Target, a bacterial VOC domain-containing protein: MALAPTRTLEQAVSKGRPDDDGGALPVRVYHAAMTLRPFHLAFPVHDLAAARAFYGGTLGCPEGRSSDRWIDFDLFGHQIVAHLDPAARPVGLTNPVDGHDVPVPHFGVVLAMEDWQALSARLGEAGVTFGIAPHVRFKGQAGEQATMFFRDPSGNALEFKAFAQDSMIFATEHAVEA

Starting binder, a 67-residue minibinder: MIEEFKETPSFKIREKLLRELLRRLEEAERAGDRERAERVRKFIETQLEIIAEDLEEFIEEQRRRAQ

Folding the sequences together gives this model.
């Protein structure tokens, strides 16, 4: 992993320093990073060329490192790794959710609504068959969300979602009239 | 009734998708890419069918609320 240049100089700043900061580095008060860190997921694919065509081409994910056995992809800022397993095939488990049979397991990203819509259009243009076509859940409620499901060439299930209000992503209730 | 339906988030989301698909259709036609254009047309048709289904559901829901 390439690192950004390290800023190893730390300075203690005593209280009562002059108002003029003069471009000096501020006191380094150690802060826990408050930004979300990339999620990491590895999953099996039956054919690396097919995975490259789907994740890199159809989904438009930038490719990272690769080998004869695996490929890294940048899935909207998260690291996913396709690992070659020629025996990989769809998992048949589904659970009913909101009138649809939702495949389990599945993975994907909660996107901004604009990115979700652009991805939906891209997938439709590419001719992707949706297992659960783009639709809206919990209509008219604060927890309203758009979602879509499809499978990669190895049968891995993907779901991409977007919320009308991002504050509702981790809410414990769906129904609130605004 | 139609004006209320058009204000639903479900319709607004689908309307934005349709506008993007129309833009992509124009691009495919300009490029002479007949297969891509056909895929986009089919997806547009699917979205229009869903709108019709959503509208039917909306009308039925409004009738139930009026009772």
């Amino acid at each position: 992993m390439a690192l950004a240049p390290t800023r190893t100089l730390e300075q203690a700043v005593s209280k009562g320093r002059p108002d003029d900061d003069g471009g000096a580095l501020p006191v380094r008060v150690y802060h826990a990073a408050m930004t979300l860190r990339p999620f990491h997921l590895a999953f099996p694919v039956h054919d690396l060329a097919a995975a490259r065509a789907f994740y890199g081409g159809t989904l438009g994910c930038p490719e990272g490192r690769s080998s004869d056995r695996w490929i890294d992809f940048d899935l909207f800022g998260h690291q996913i790794v396709a690992h070659l397993d020629p025996a990989a095939r769809p998992v048949g488990l589904t659970n009913p959710v909101d009138g649809h049979d939702v495949p389990v397991p599945h993975f994907g990203v909660v996107l901004a609504m604009e990115d979700w819509q652009a991805l939906s259009a891209r997938l439709g243009e590419a001719g992707v068959t949706f297992g659960i076509a783009p639709h809206v859940r919990f209509k008219g409620q604060a927890g309203e969300q758009a979602t879509m499901f499809f499978r990669d060439p190895s049968g891995n299930a993907l779901e991409f979602k977007a919320f009308a209000q991002d504050s509702m992503i981790f809410a414990t209730e769906h129904a609130v009239e605004a | 009734m139609i004006e209320e339906f058009k204000e639903t988030p479900s319709f607004k989301i689908r309307e934005k998708l349709l506008r993007e698909l129309l833009r992509r259709l124009e691009e495919a036609e300009r490029a002479g890419d007949r297969e891509r254009a056909e895929r986009v047309r089919k997806f547009i048709e699917t979205q229009l069918e869903i709108i019709a289904e959503d509208l039917e559901e909306f009308i039925e829901e409004q009738r139930r609320r009026a009772q």

The site combines a target helix running from Met113 to Ala126, strand residues including His135 and Val136, and loop residues such as Phe130, Pro134, Lys139 and Glu144. The binder faces it with its second and third helices. Every residue numbered above 100 belongs to the target, and all others belong to the binder.

All structures and effects described here are predictions from a structural model, unverified by experiment. Each design is built on, and compared with, the best one so far, called the baseline.

## Design 1: K6F and F43H

The predicted interaction between the target and the K6F/F43H variant suffers badly. In the starting binder, Lys6 on the first helix makes no lasting target contact, while Phe43 on the third rests against the target's Gly124 and Phe130. The variant cannot be placed reliably, and this design alone does not show which substitution is responsible.

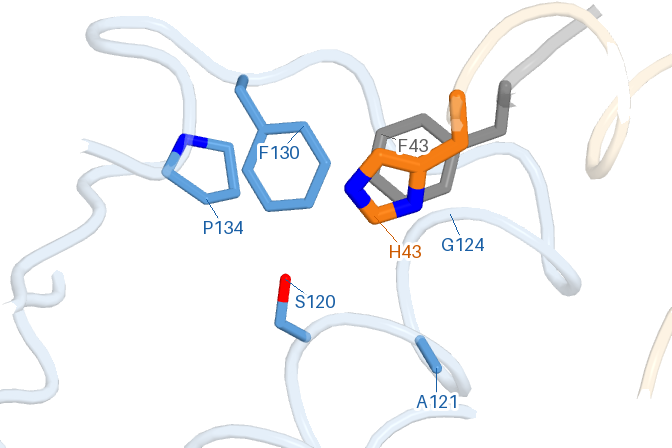
F43H near target Gly124 and Phe130, with the old side chain in gray, the new one in orange and target residues in blue. In every panel, a dashed line is a polar contact in that particular model; the text goes by what most predictions agree on, which may be fewer bonds.

## Design 2: F43H

With only F43H in place, the binder plausibly binds the target much worse. Again no dependable pose emerges, so K6F is not needed for the loss. Histidine is smaller and more polar than phenylalanine, and the starting binder may rely on the phenyl ring's contact with target Gly124 and Phe130.

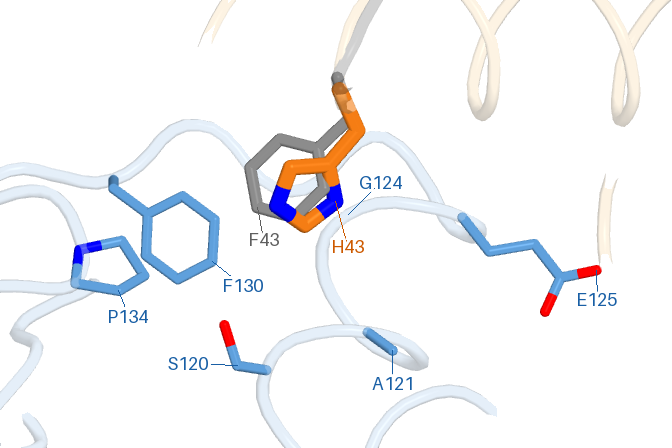
F43H overlaid on the earlier design's pose, near target Gly124, Phe130 and Pro134.

## Design 3: L17Y and E20S

For the L17Y/E20S variant, the computed result is a large loss relative to the baseline. On the binder's second helix, Leu17 lies against target Ser120 and Ala121, and Glu20 also meets Ala121. The variant has no trustworthy pose. A bulky tyrosine could crowd these small residues, or the short serine could give up useful contact; the effects cannot be separated.

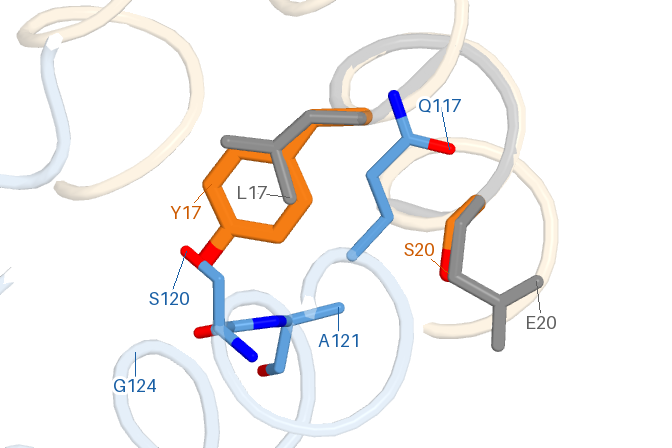
L17Y and E20S overlaid on the earlier design's pose, near target Gln117, Ser120 and Ala121.

## Design 4: V40I and F43M

As a result of V40I and F43M, predicted affinity decreases sharply. The binder's Val40 normally sits against target Glu125, close to where Phe43 meets Gly124. Both substitutions keep a hydrophobic side chain, yet the model finds no convincing arrangement. Shape may matter here as well as hydrophobicity, though neither change is tested alone.

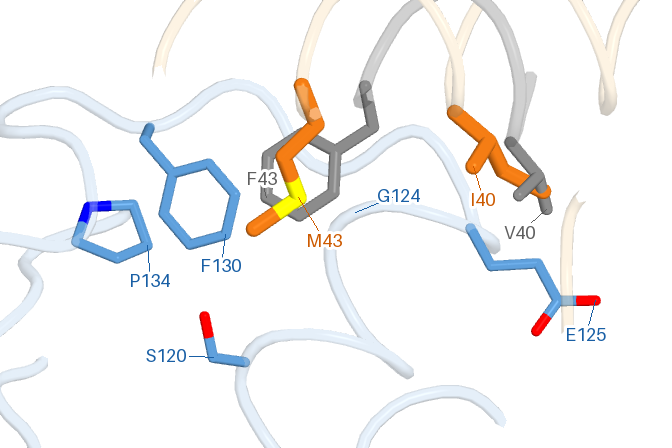
V40I and F43M near target Gly124, Glu125 and Phe130.

## Design 5: K16G and F43I

The modelled interaction between the target and the K16G/F43I variant benefits greatly. Gly16 only grazes target Gln117, which Lys16 lay against, and Ile43 keeps the contact with Gly124 but not Phe130.

Elsewhere, binder Ser10 gains a backbone hydrogen bond with Glu144, Ile13 reaches Val136, and Leu17 reaches Gln117. Arg14 loses its hydrogen bond to the Pro134 backbone, and Glu20 leaves Ala121. Smaller side chains may let the helices settle differently, but neither substitution can take the credit alone. Both carry forward into the new baseline.

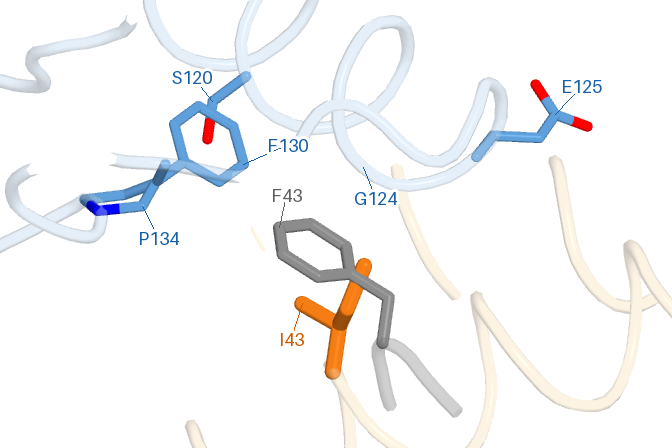
F43I near target Gly124, Phe130 and Pro134.

## Design 6: R14Q

With R14Q in place, the binder plausibly binds the target better. In the baseline, Arg14 on the second helix only brushes target Pro134, His135 and Val136, and Gln14 just skims Pro134. The new contacts form elsewhere: binder Leu17 meets Trp116, Ile43 meets Phe130, and Gln47 hydrogen-bonds to the Pro134 backbone. Removing a long, charged side chain with no partner may let its neighbours fit more closely. R14Q joins the baseline.

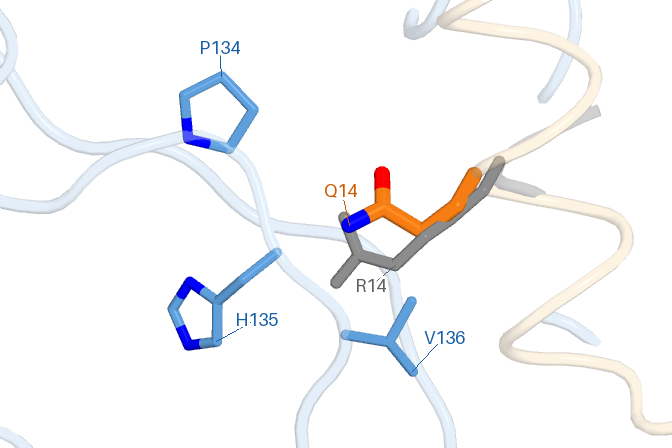
R14Q beside target Pro134, His135 and Val136.

## Design 7: R36Q

The R36Q variant shows a large loss in predicted binding relative to the baseline. Arg36, on the binder's third helix, forms a salt bridge with target Glu125. Gln36 still touches that glutamate and hydrogen-bonds to it, but carries no charge. This suggests that a neutral hydrogen bond is a poor replacement for the ion pair.

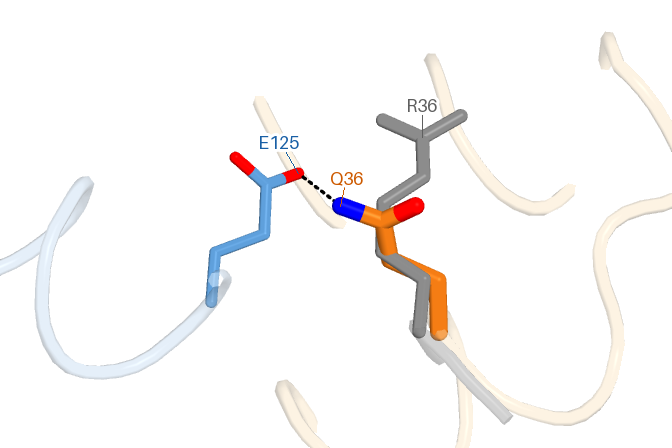
R36Q beside target Glu125.

## Design 8: E20L and E57D

As a result of E20L and E57D, expected affinity decreases. Binder position 20 shifts its contact from target Ala118 to Gln117, while the shorter Asp57 preserves the salt bridge to Lys139. Binder Arg39 gains contact with Gly127, but Arg24 no longer lies against Ala121 and Arg122. That looser fit along the target helix may explain the loss, although it cannot be assigned to either substitution.

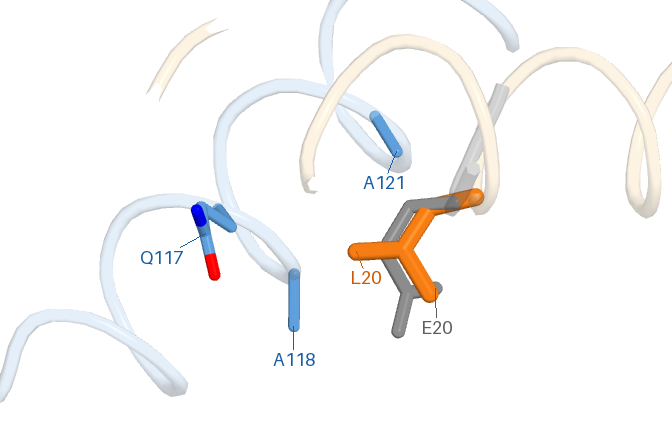
E20L near target Gln117, Ala118 and Ala121.

## Design 9: I13L and E57R

The predicted interaction with the I13L/E57R variant suffers heavily. Leu13 retains the contacts of Ile13 with target Met113, Gln117 and Val136, and adds Trp116 and Ala146. Arg57, however, replaces a salt bridge with a positive charge close to target Lys139.

Binder Pro9 and Glu20 pick up contacts, while Ser10, Ile43 and Ile50 lose theirs with Lys139, Phe130 and His135, respectively. Charge repulsion is a likely contributor, but the effect of I13L alone remains unknown.

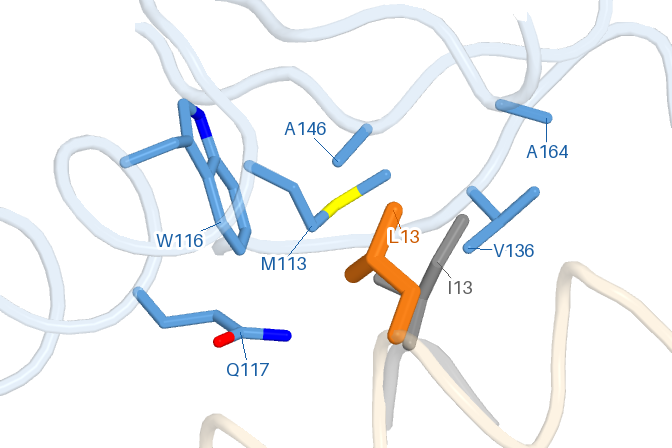
I13L among target Met113, Trp116, Val136 and Ala146.

## Design 10: S10K and K12S

With S10K and K12S in place, the binder plausibly binds much worse. Both positions are early in the second helix. Lys10 still lies against target Val136 and Lys139, but lacks the backbone hydrogen bond that Ser10 makes with Glu144. Position 12 has only marginal contact with Gln117 before and after. The lost bond and the extra positive charge near Lys139 point toward S10K, without ruling out K12S.

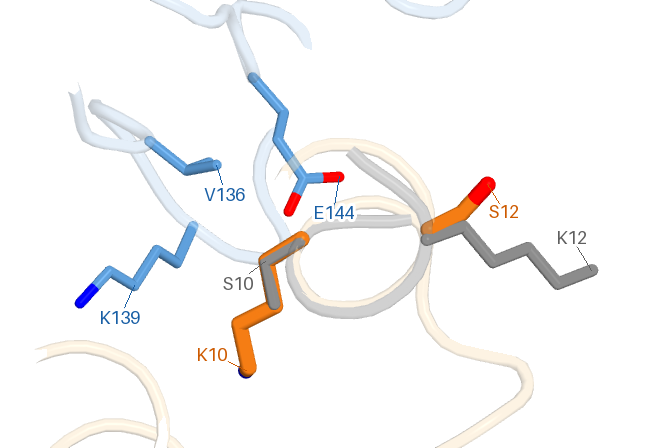
S10K and K12S, with target Val136, Lys139 and Glu144.

## Design 11: D54R

For D54R, the modelled result is a large loss in binding relative to the baseline. Asp54, on the binder's third helix, forms a salt bridge with target Lys139. Arg54 stays against that lysine and adds a hydrogen bond to the Val136 backbone, but now two positive charges sit together. The new bond apparently cannot make up for turning attraction into repulsion.

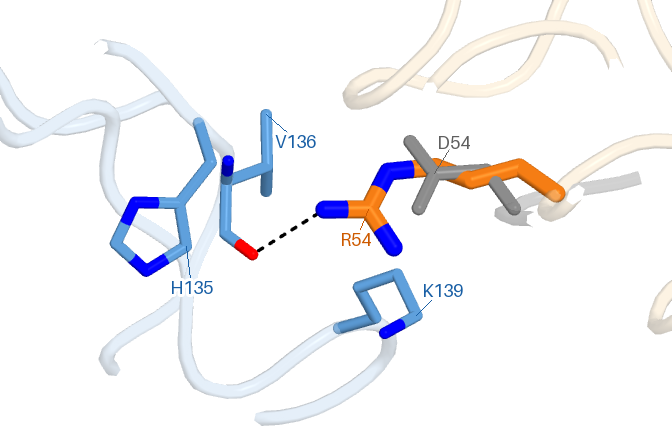
D54R near target His135, Val136 and Lys139.

## Design 12: L17P

As a result of L17P, predicted affinity falls steeply. Binder Leu17 nestles among target Trp116, Gln117, Ser120 and Ala121, whereas the proline variant yields no reliable complex. Proline lacks both leucine's reach and the backbone NH needed for helical hydrogen bonding, so it probably removes packing and distorts the second helix.

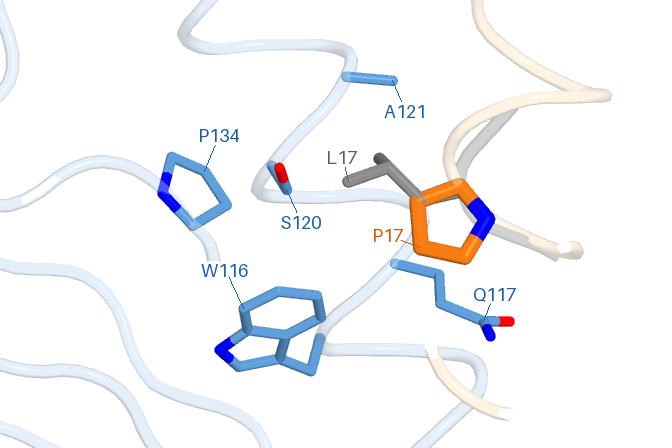
L17P near target Trp116, Gln117, Ser120 and Ala121.

## Design 13: R36E

The computed interaction between the target and the R36E variant suffers severely. An acid replaces the arginine that pairs with target Glu125, and the binder's position becomes uncertain. Repulsion between the glutamates is a reasonable inference. Together with R36Q, this argues for a positive charge at binder position 36.

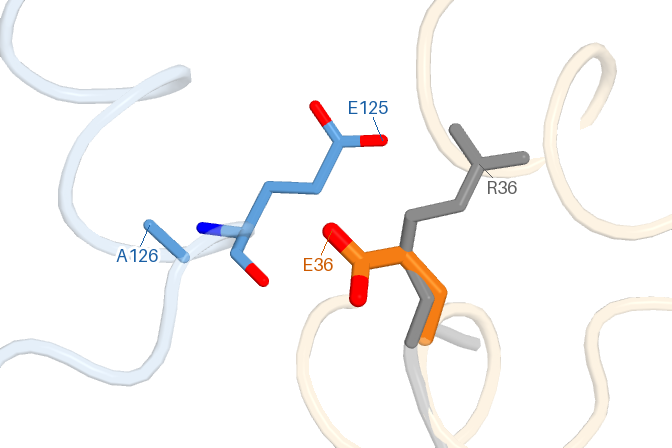
R36E near target Glu125 and Ala126.

## Design 14: R24Y

With R24Y in place, the binder plausibly binds far worse. On the second helix, Tyr24 covers the same target residues as Arg24 (Ala121, Arg122 and Glu125) but cannot form its salt bridge with Glu125. Binder Glu20 gains contact with Gln117, while Ile43, Gln47 and Ile50 lose their interactions with Phe130, Pro134 and His135. The ion pair may therefore help position the third helix as well.

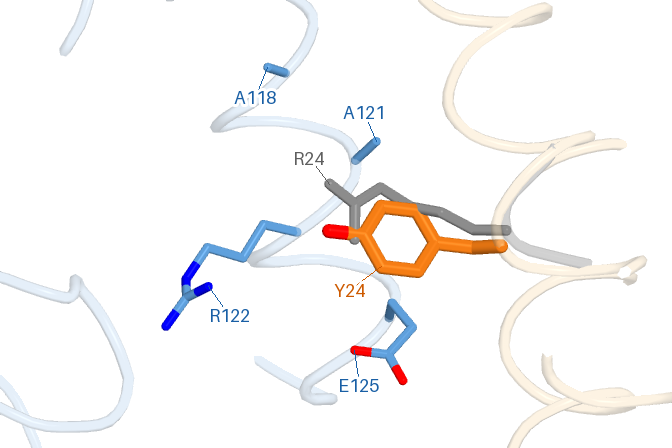
R24Y near target Ala121, Arg122 and Glu125.

## Design 15: I43H

For the I43H variant, the predicted result is a gain in binding over the baseline, and the substitution is kept. His43 stays against target Phe130 and gives up the contact that Ile43 makes with Gly124. Its ring may suit the aromatic neighbour, though the contacts alone do not explain the gain.

The same histidine is highly unfavorable in Design 2. There it displaces phenylalanine in a binder without K16G and R14Q, so its value appears to depend on the surrounding sequence.

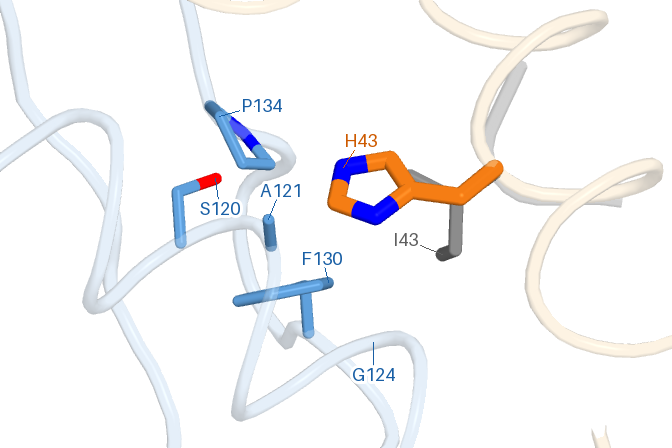
I43H near target Gly124, Phe130 and Pro134.

## Design 16: D54K

As a result of D54K, expected affinity drops substantially. Binder Lys54 still touches target Lys139, but the salt bridge is gone. Both basic replacements at this position fare poorly, suggesting that the negative charge of Asp54 is what matters.

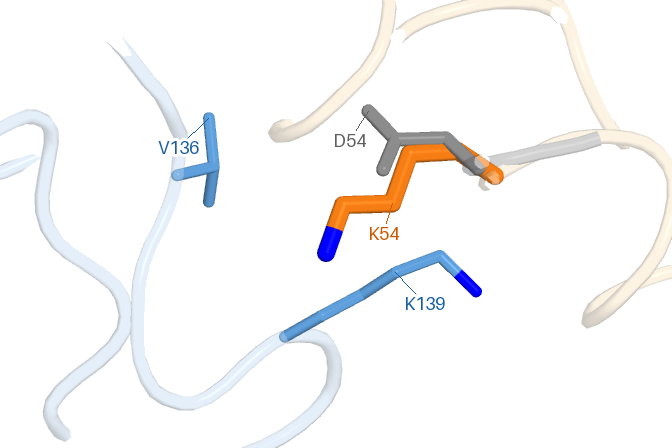
D54K near target Val136 and Lys139.

## Design 17: Q14L and L17Y

The predicted interaction with the Q14L/L17Y variant suffers. Leu14 settles against target His135 and Val136, where Gln14 makes only glancing contact with Pro134 and His135. Tyr17 keeps all the partners of Leu17 and adds Pro134, and binder Ile13 reaches Ala164. These added contacts do not explain the loss. Tyrosine at 17 also features in the unfavorable Design 3, but it is never tested alone.

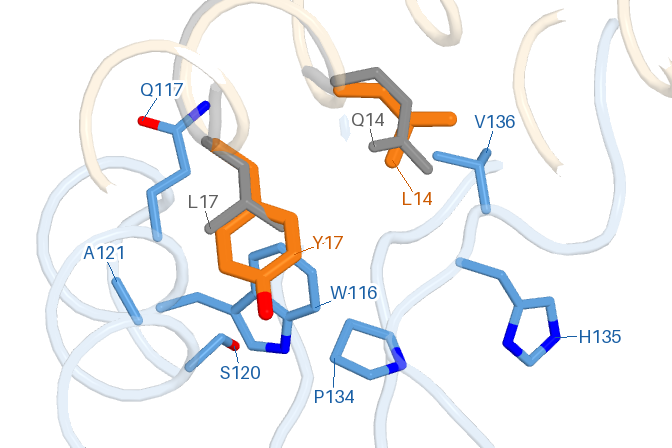
Q14L and L17Y near target Trp116, Ser120, Pro134, His135 and Val136.

## The final binder and what the target favors

The best binder overall is Design 15: MIEEFKETPSFKIQEGLLRELLRRLEEAERAGDRERAERVRKHIETQLEIIAEDLEEFIEEQRRRAQ

It differs from the start by R14Q, K16G and F43H, has a confidently modelled interface, and is predicted to bind far better.

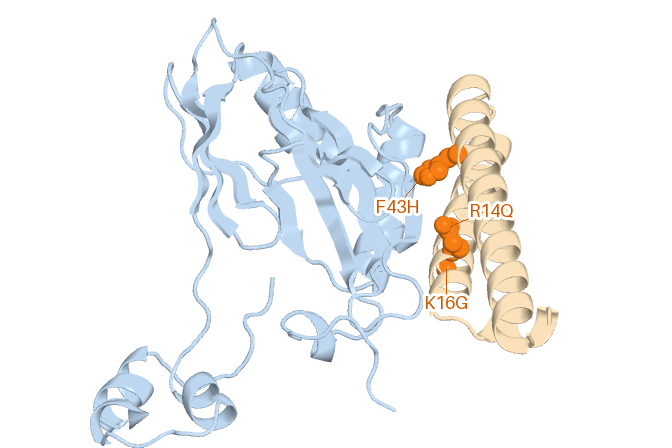
The whole final complex, with the target in pale blue, the binder in pale orange and side chains that differ from the start as orange spheres.

The predictions favor complementary charges at two points on the target. Glu125 wants positive partners, supplied by binder Arg24 and Arg36. Lys139 wants acids, supplied by Asp54 and Glu57, with the clearest evidence at position 54.

Between these points, the favored binder has aliphatic side chains at 13 and 17, with Ile13 against target Met113 and Val136, and Leu17 against Trp116 and its helical neighbours. Small, polar Ser10 and neutral Gln47 provide hydrogen bonds with Glu144 and Pro134. Glutamine is preferred to arginine at 14. Histidine at 43 suits target Phe130, but is favored only in the binder that already carries R14Q and K16G.

The predictions weigh against removing the positive charges at 24 and 36, placing basic residues near Lys139, or putting proline at 17. They also caution against adding bulk simply to touch more of the target, since designs with extra contacts can still be predicted to bind worse.